Student: The target is a MoaD/ThiS family protein from Actinomycetota: MRVEIKPLYPLNKRVEGGWREFPEGSTPREILEALGFSPPEIREMRVAVDGALVDMDLPVNEGTTLVLMATLAGG

The starting nanobody is: QVQLVESGGGSVQAGGSLRLSCAASGNTSSLLRVGWFRQGPGKEREGVASISISSGKAYYTDSVKGRFTISQDNAKNTIYLQMNSLKPEDTAMYFCAGLVSYYGYYSYGGSSQYWGRGTQVTVSS

In silico complex, binder last:
Amino acid sequence: MRVEIKPLYPLNKRVEGGWREFPEGSTPREILEALGFSPPEIREMRVAVDGALVDMDLPVNEGTTLVLMATLAGG
Amino acid sequence: QVQLVESGGGSVQAGGSLRLSCAASGNTSSLLRVGWFRQGPGKEREGVASISISSGKAYYTDSVKGRFTISQDNAKNTIYLQMNSLKPEDTAMYFCAGLVSYYGYYSYGGSSQYWGRGTQVTVSS
Repeated sequence: MRVEIKPLYPLNKRVEGGWREFPEGSTPREILEALGFSPPEIREMRVAVDGALVDMDLPVNEGTTLVLMATLAGG
Repeated sequence: QVQLVESGGGSVQAGGSLRLSCAASGNTSSLLRVGWFRQGPGKEREGVASISISSGKAYYTDSVKGRFTISQDNAKNTIYLQMNSLKPEDTAMYFCAGLVSYYGYYSYGGSSQYWGRGTQVTVSS
């Protein structure tokens, strides 16, 4: 399935945005691990689709844009 | 690195069965999910099924649900695709792909996926 990755600052310094292909049924958590983020780092991240936060463990749909965000420092 | 090798393709009559294998080697502890894709003549590549390596939870596209079963054999680092009730429209080159976790790697537009070379499945009416 094709999914667009849209990392917001400062995550865009680690991951180049754009369309990527993933196995059907891939979850946001798996996609983030595949992008090189560790489990502790993922705990400090959020993913949004259409302006709403998503469940990190449910499958992503074909053609979706995942907006990747870091939580606030000190959070 | 992960290497993937498909096997089990062939020719079969409609209604028949085939079992595809995807043997993984190398740094298999980095595998997150293994999926099967297919590309038929004159068609775009499409996903078929996948399995989470950690949970064993399977996912199927609607076109194969109820007919295909994906499974893993952890002892052999092998993922199977059992294809039953095959139809001529299932005719395609079938590819195994692995989604991997990689820490410390930086890649300009790079892939966190590893692909096999494919195995041909032909279903005659």

Tutor: Everything said here about structures and binding comes from computational prediction, not measurement.

Student: Numbering each chain sequentially, the binder's Val100 in CDR3 grazes the target's Glu33 and Ala34. Is tyrosine in its place likely to strengthen binding?

Tutor: No, it is probably neutral, so the starting nanobody remains the working design. Tyrosine only grazes the same residues, apparently making little use of its ring.

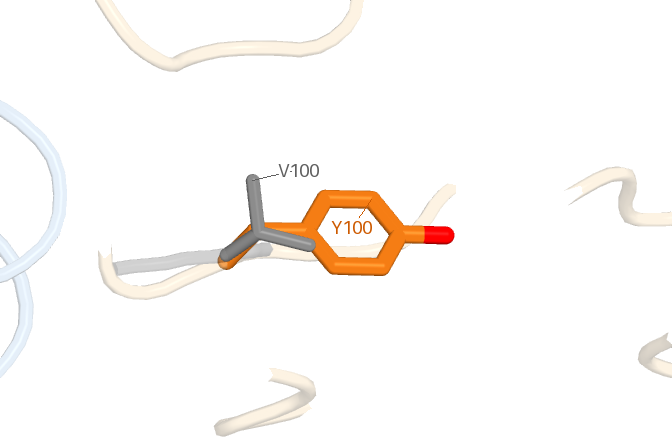
Tyrosine in place of Val100, with old side chains gray, new ones orange and target residues blue, though none is close enough to appear here. Dashes in these pictures mark polar contacts in a single prediction; only those that persist from model to model count as bonds in the text.

Student: Ser50 in CDR2 hydrogen-bonds to the backbone of the target's Glu24. Does tryptophan in its place compromise binding?

Tutor: Yes, severely, in the prediction. No reliable binding position emerges, perhaps because the bulky ring cannot fit where serine reaches the backbone.

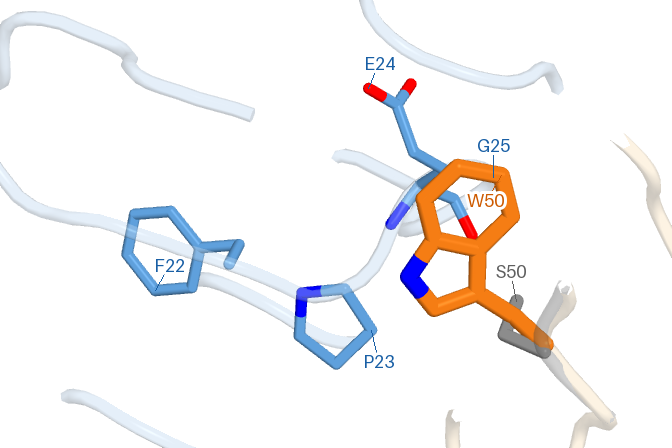
Tryptophan in place of Ser50, overlaid on the earlier pose beside target residues Phe22 to Gly25.

Student: Tyr59 in CDR2 rests against the target's Glu24, Gly25 and Pro59. Does aspartate in its place give the target a stronger partner?

Tutor: No, a weaker one is predicted, with its placement uncertain. Aspartate probably sacrifices aromatic packing while bringing negative charge near Glu24.

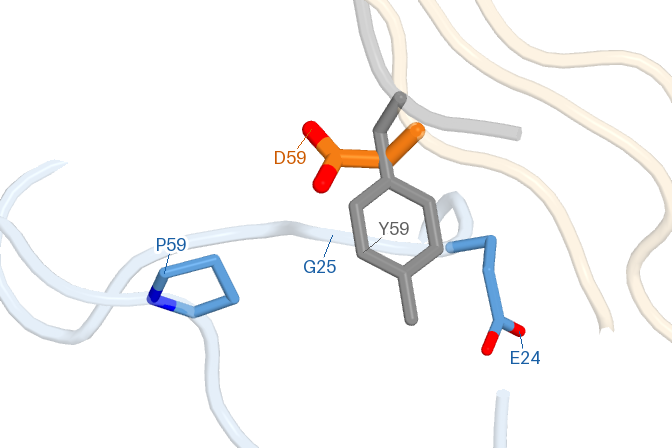
Aspartate in place of Tyr59, with the target's Glu24, Gly25 and Pro59.

Student: Arg33 in CDR1 packs against the target's Pro23, Gly25 and Ser26, hydrogen-bonds to Gly25's backbone and forms a salt bridge with Glu30. In CDR3, Ser101 grazes target Glu33 and Ala34, Tyr103 covers Gly36 through Pro39, and Gly110 brushes Arg20. Are leucine in place of Arg33, tyrosine of Ser101, threonine of Tyr103 and tryptophan of Gly110 likely to strengthen binding?

Tutor: No, they probably weaken it greatly, leaving no dependable pose. Losing the salt bridge is a plausible cause, but the mutations cannot be judged separately.

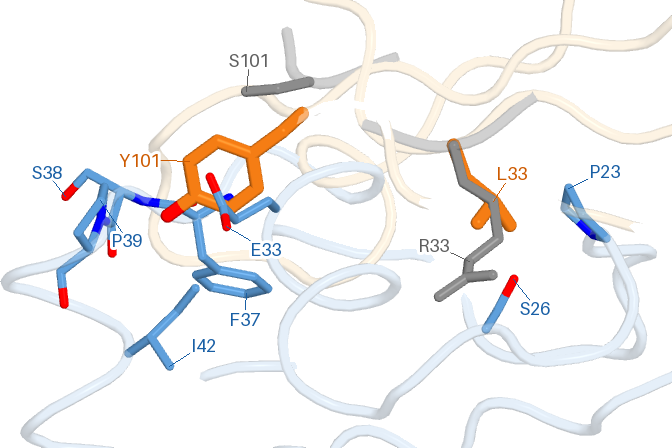
Leucine in place of Arg33 and tyrosine of Ser101, overlaid on the earlier pose near target Pro23, Ser26, Glu33 and Phe37.

Student: Does asparagine in place of Ser50, which bonds to target Glu24, compromise binding?

Tutor: No, it is predicted to match the working design, which stays. This small polar residue keeps the backbone hydrogen bond. The binder's Ser52 gains a bond to target Glu30, perhaps offsetting losses that include its Arg45 salt bridge to target Glu21.

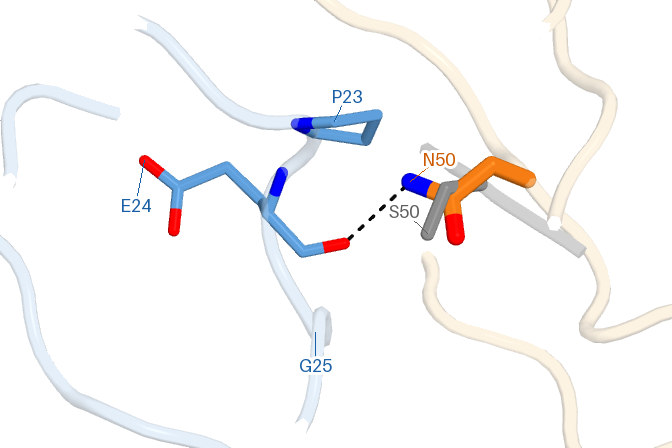
Asparagine in place of Ser50, with the target's Pro23, Glu24 and Gly25.

Student: Tyr102 in CDR3 lightly contacts the target's Glu33, Ala34 and Gly36. Does threonine in its place make a stronger partner?

Tutor: Yes, a stronger one is predicted, and it becomes the working design. Thr102 bonds backbone to backbone with Glu33 and hydrogen-bonds to the backbones of Ala34 and Gly36. A compact hydroxyl side chain probably suits the exposed backbone where this target helix ends.

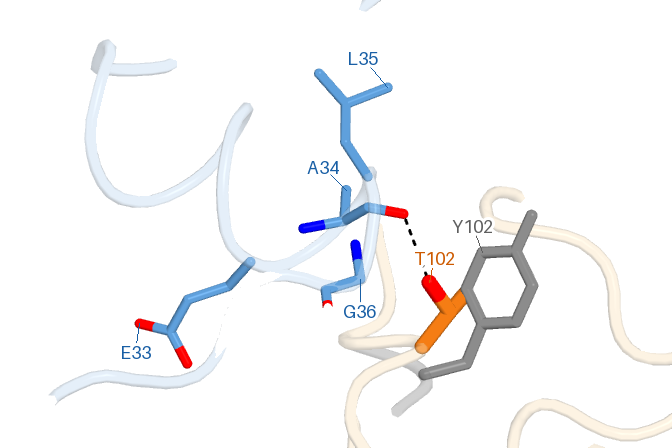
Threonine in place of Tyr102, with target residues Glu33 to Gly36.

Student: Leu32 in CDR1 lies against the target's Glu30, Glu33 and Ala34. Ser50 bonds to target Glu24, Ser101 now packs against Glu33, and Tyr103 against Phe37 and Ser38. Are glycine in place of both Leu32 and Ser101, proline of Ser50 and serine of Tyr103 likely to strengthen binding?

Tutor: No, they probably weaken it drastically, and no trustworthy pose remains. Removing packing surface and serine's hydrogen bond together may explain it, though no single cause is isolated.

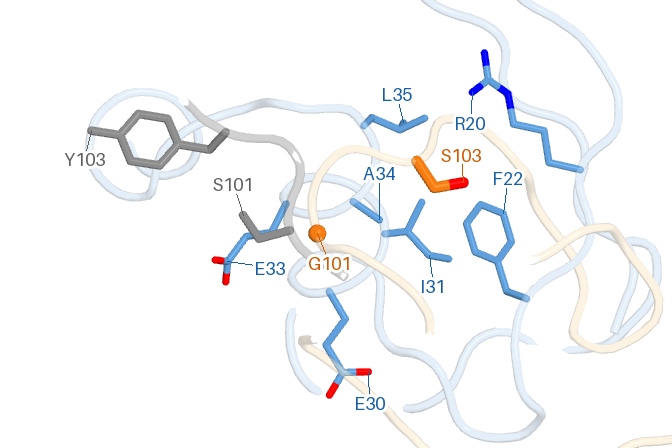
Serine in place of Tyr103 and glycine of Ser101, overlaid on the earlier pose near target Glu30, Glu33, Ala34 and Leu35.

Student: Does glutamate in place of Tyr103, which touches target Phe37 and Ser38, compromise binding?

Tutor: Yes, according to the prediction, despite added contacts elsewhere. Glutamate keeps Ser38 but loses Phe37, and its charge probably suits this acidic neighborhood poorly.

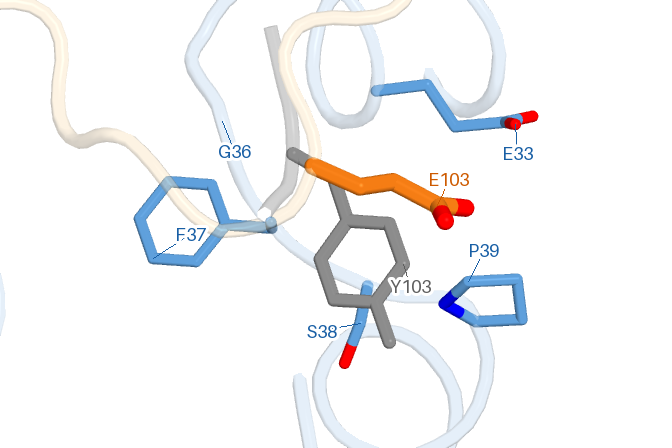
Glutamate in place of Tyr103, with the target's Glu33 and Gly36 to Pro39.

Student: In CDR3, Thr102 bonds to the target's helix end, Tyr105 has no lasting contact, Ser112 touches target Ala34, and Gln113 bonds to Glu21's backbone. Do tyrosine in place of Thr102, serine of Tyr105, threonine of Ser112 and histidine of Gln113 make a stronger partner?

Tutor: No, a much weaker one is expected. Thr112 keeps its contact, and His113 keeps its bond while adding packing against target Glu21 and Phe22. Tyr102 loses the bonds to Ala34 and Gly36, which probably contributes but may not explain the whole drop.

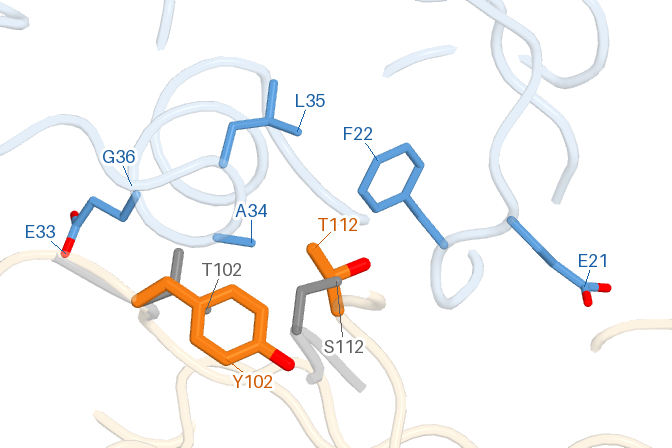
Tyrosine in place of Thr102 and threonine of Ser112, with target Glu21, Phe22 and Glu33 to Gly36.

Student: Is glutamine in place of Ser50, the partner of target Glu24, likely to strengthen binding?

Tutor: No, it probably weakens it sharply, with no convincing pose. Glutamine is just one carbon longer than the tolerated asparagine, suggesting a tight size limit.

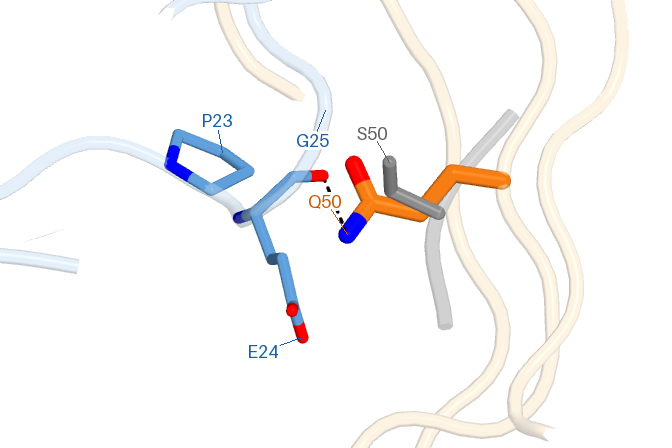
Glutamine in place of Ser50, with the target's Pro23, Glu24 and Gly25.

Student: Arg33 still bonds to the target's Gly25 and Glu30. Does asparagine in its place compromise binding?

Tutor: Yes, the predicted loss is large and the placement unreliable. Asparagine is polar, but probably lacks the reach and charge this site needs.

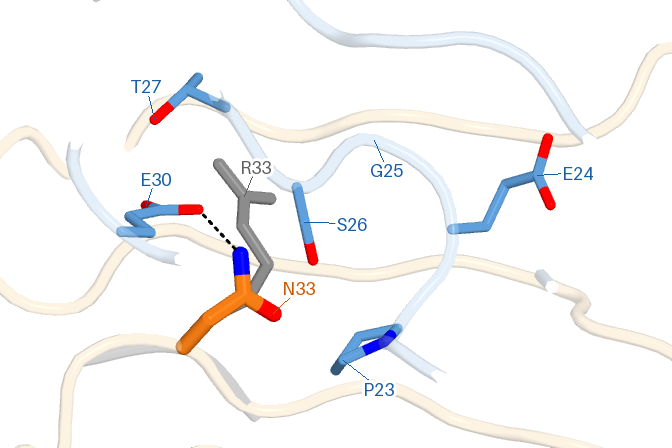
Asparagine in place of Arg33, with target Pro23 to Thr27 and Glu30.

Student: Does methionine in place of Arg33, against those same target residues, make a stronger partner?

Tutor: No, a far weaker one is predicted, again without a dependable pose. Length alone seems insufficient, which points to arginine's charged, hydrogen-bonding tip.

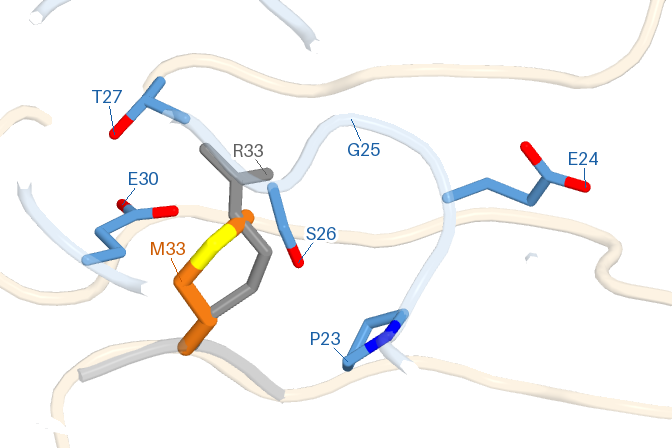
Methionine in place of Arg33, overlaid on the earlier pose near target Gly25, Ser26 and Glu30.

Student: Ser101 leans on the target's Glu33. Is alanine in its place likely to strengthen binding?

Tutor: Yes, likely, and it joins Thr102 in the working design. Alanine only brushes Glu33 and Ala34, but the binder's Tyr103 gains a hydrogen bond to Glu33, so the benefit may come from how the loop settles.

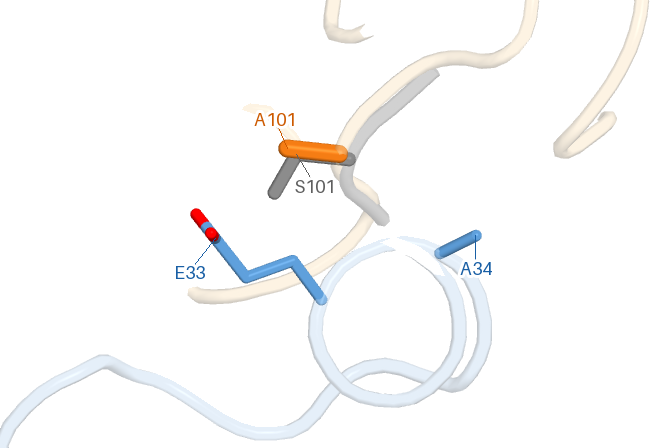
Alanine in place of Ser101, with the target's Glu33 and Ala34.

Student: Gln113 hydrogen-bonds to the backbone of target Glu21. Does leucine in its place compromise binding?

Tutor: No, it is a predicted improvement and is carried forward. Leucine packs against the target's Glu21 and Pro23. Covering their nonpolar portions apparently outweighs the lost bond.

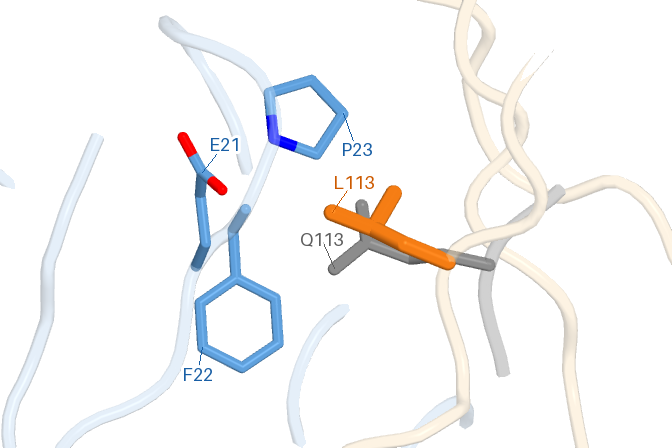
Leucine in place of Gln113, with the target's Glu21, Phe22 and Pro23.

Student: Tyr108 in CDR3 packs against the target's Arg14 and Val15. Does serine in its place make a stronger partner?

Tutor: No, an equivalent one is predicted, so the working design stands. Serine merely grazes target Glu16, suggesting that the ring's packing contributes little.

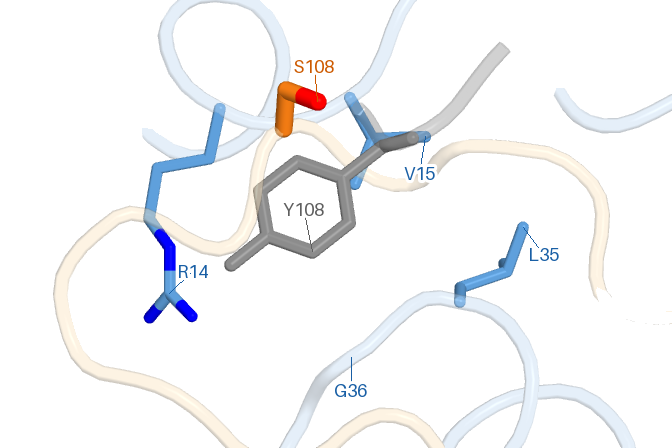
Serine in place of Tyr108, with the target's Arg14, Val15, Leu35 and Gly36.

Student: Leu32 sits against target Glu30, Glu33 and Ala34. Is asparagine in its place likely to strengthen binding?

Tutor: No, it probably weakens it. Asparagine hydrogen-bonds to Glu33, but that seems a poor trade for leucine's nonpolar packing along the helix.

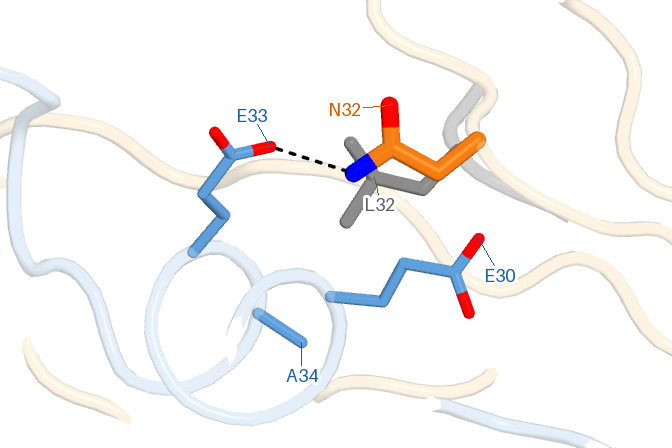
Asparagine in place of Leu32, with the target's Glu30, Glu33 and Ala34.

Student: Tyr59 packs against target Glu24, Gly25 and Pro59, and Tyr108 against Arg14 and Val15. Tyr105 has no stable contact, and Gly110 brushes target Arg20. Do tryptophan in place of Tyr59, asparagine of Tyr105, lysine of Tyr108 and histidine of Gly110 compromise binding?

Tutor: No, together they are a predicted improvement and are kept. Trp59 covers target Glu24 and Gly25, while Lys108 hydrogen-bonds to the backbones of Lys13 and Arg14. Asn105 grazes target Leu35 and Gly36, and His110 grazes Arg20. The binder's Tyr106 gains packing against Arg14 and Val15, and its Ser52 bonds to Glu30. These additions may outweigh lost framework contacts, but no single mutation can be credited.

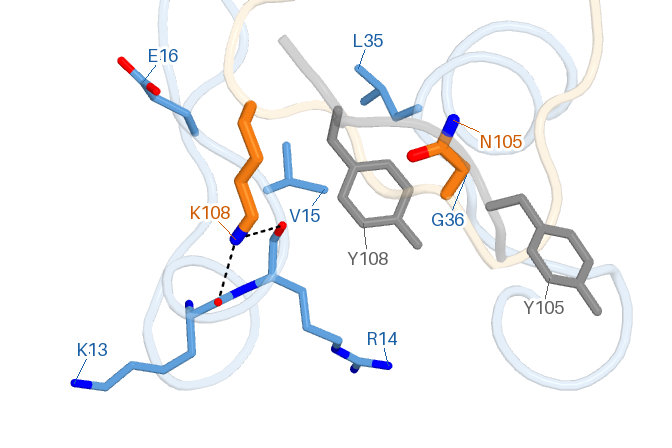
Lysine in place of Tyr108 and asparagine of Tyr105, with target Lys13 to Glu16, Leu35 and Gly36.

Student: Which design is best overall?

Tutor: That last one, predicted to bind far better than the start. It carries Trp59, Ala101, Thr102, Asn105, Lys108, His110 and Leu113: QVQLVESGGGSVQAGGSLRLSCAASGNTSSLLRVGWFRQGPGKEREGVASISISSGKAWYTDSVKGRFTISQDNAKNTIYLQMNSLKPEDTAMYFCAGLVATYGNYSKGHSSLYWGRGTQVTVSS

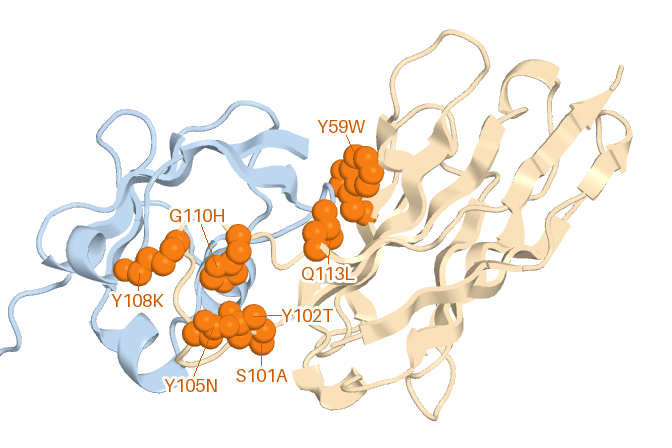
The final complex, with the target pale blue, the binder pale orange and side chains changed from the start as orange spheres.

Student: What does this target want from a binder?

Tutor: The predictions favor arginine at binder position 33 to pair with target Glu30, and a small polar residue at 50 for Glu24's backbone. In CDR3, they favor alanine at 101, threonine at 102 to bond with the target's helix end, and tyrosine at 103. Packing seems best served by leucines at 32 and 113 and an aromatic ring at 59, while 100 and 108 look more tolerant. They argue against neutral replacements for Arg33, anything larger than asparagine at 50, negative charge at 59 or 103, and trading Leu32's packing for a hydrogen bond.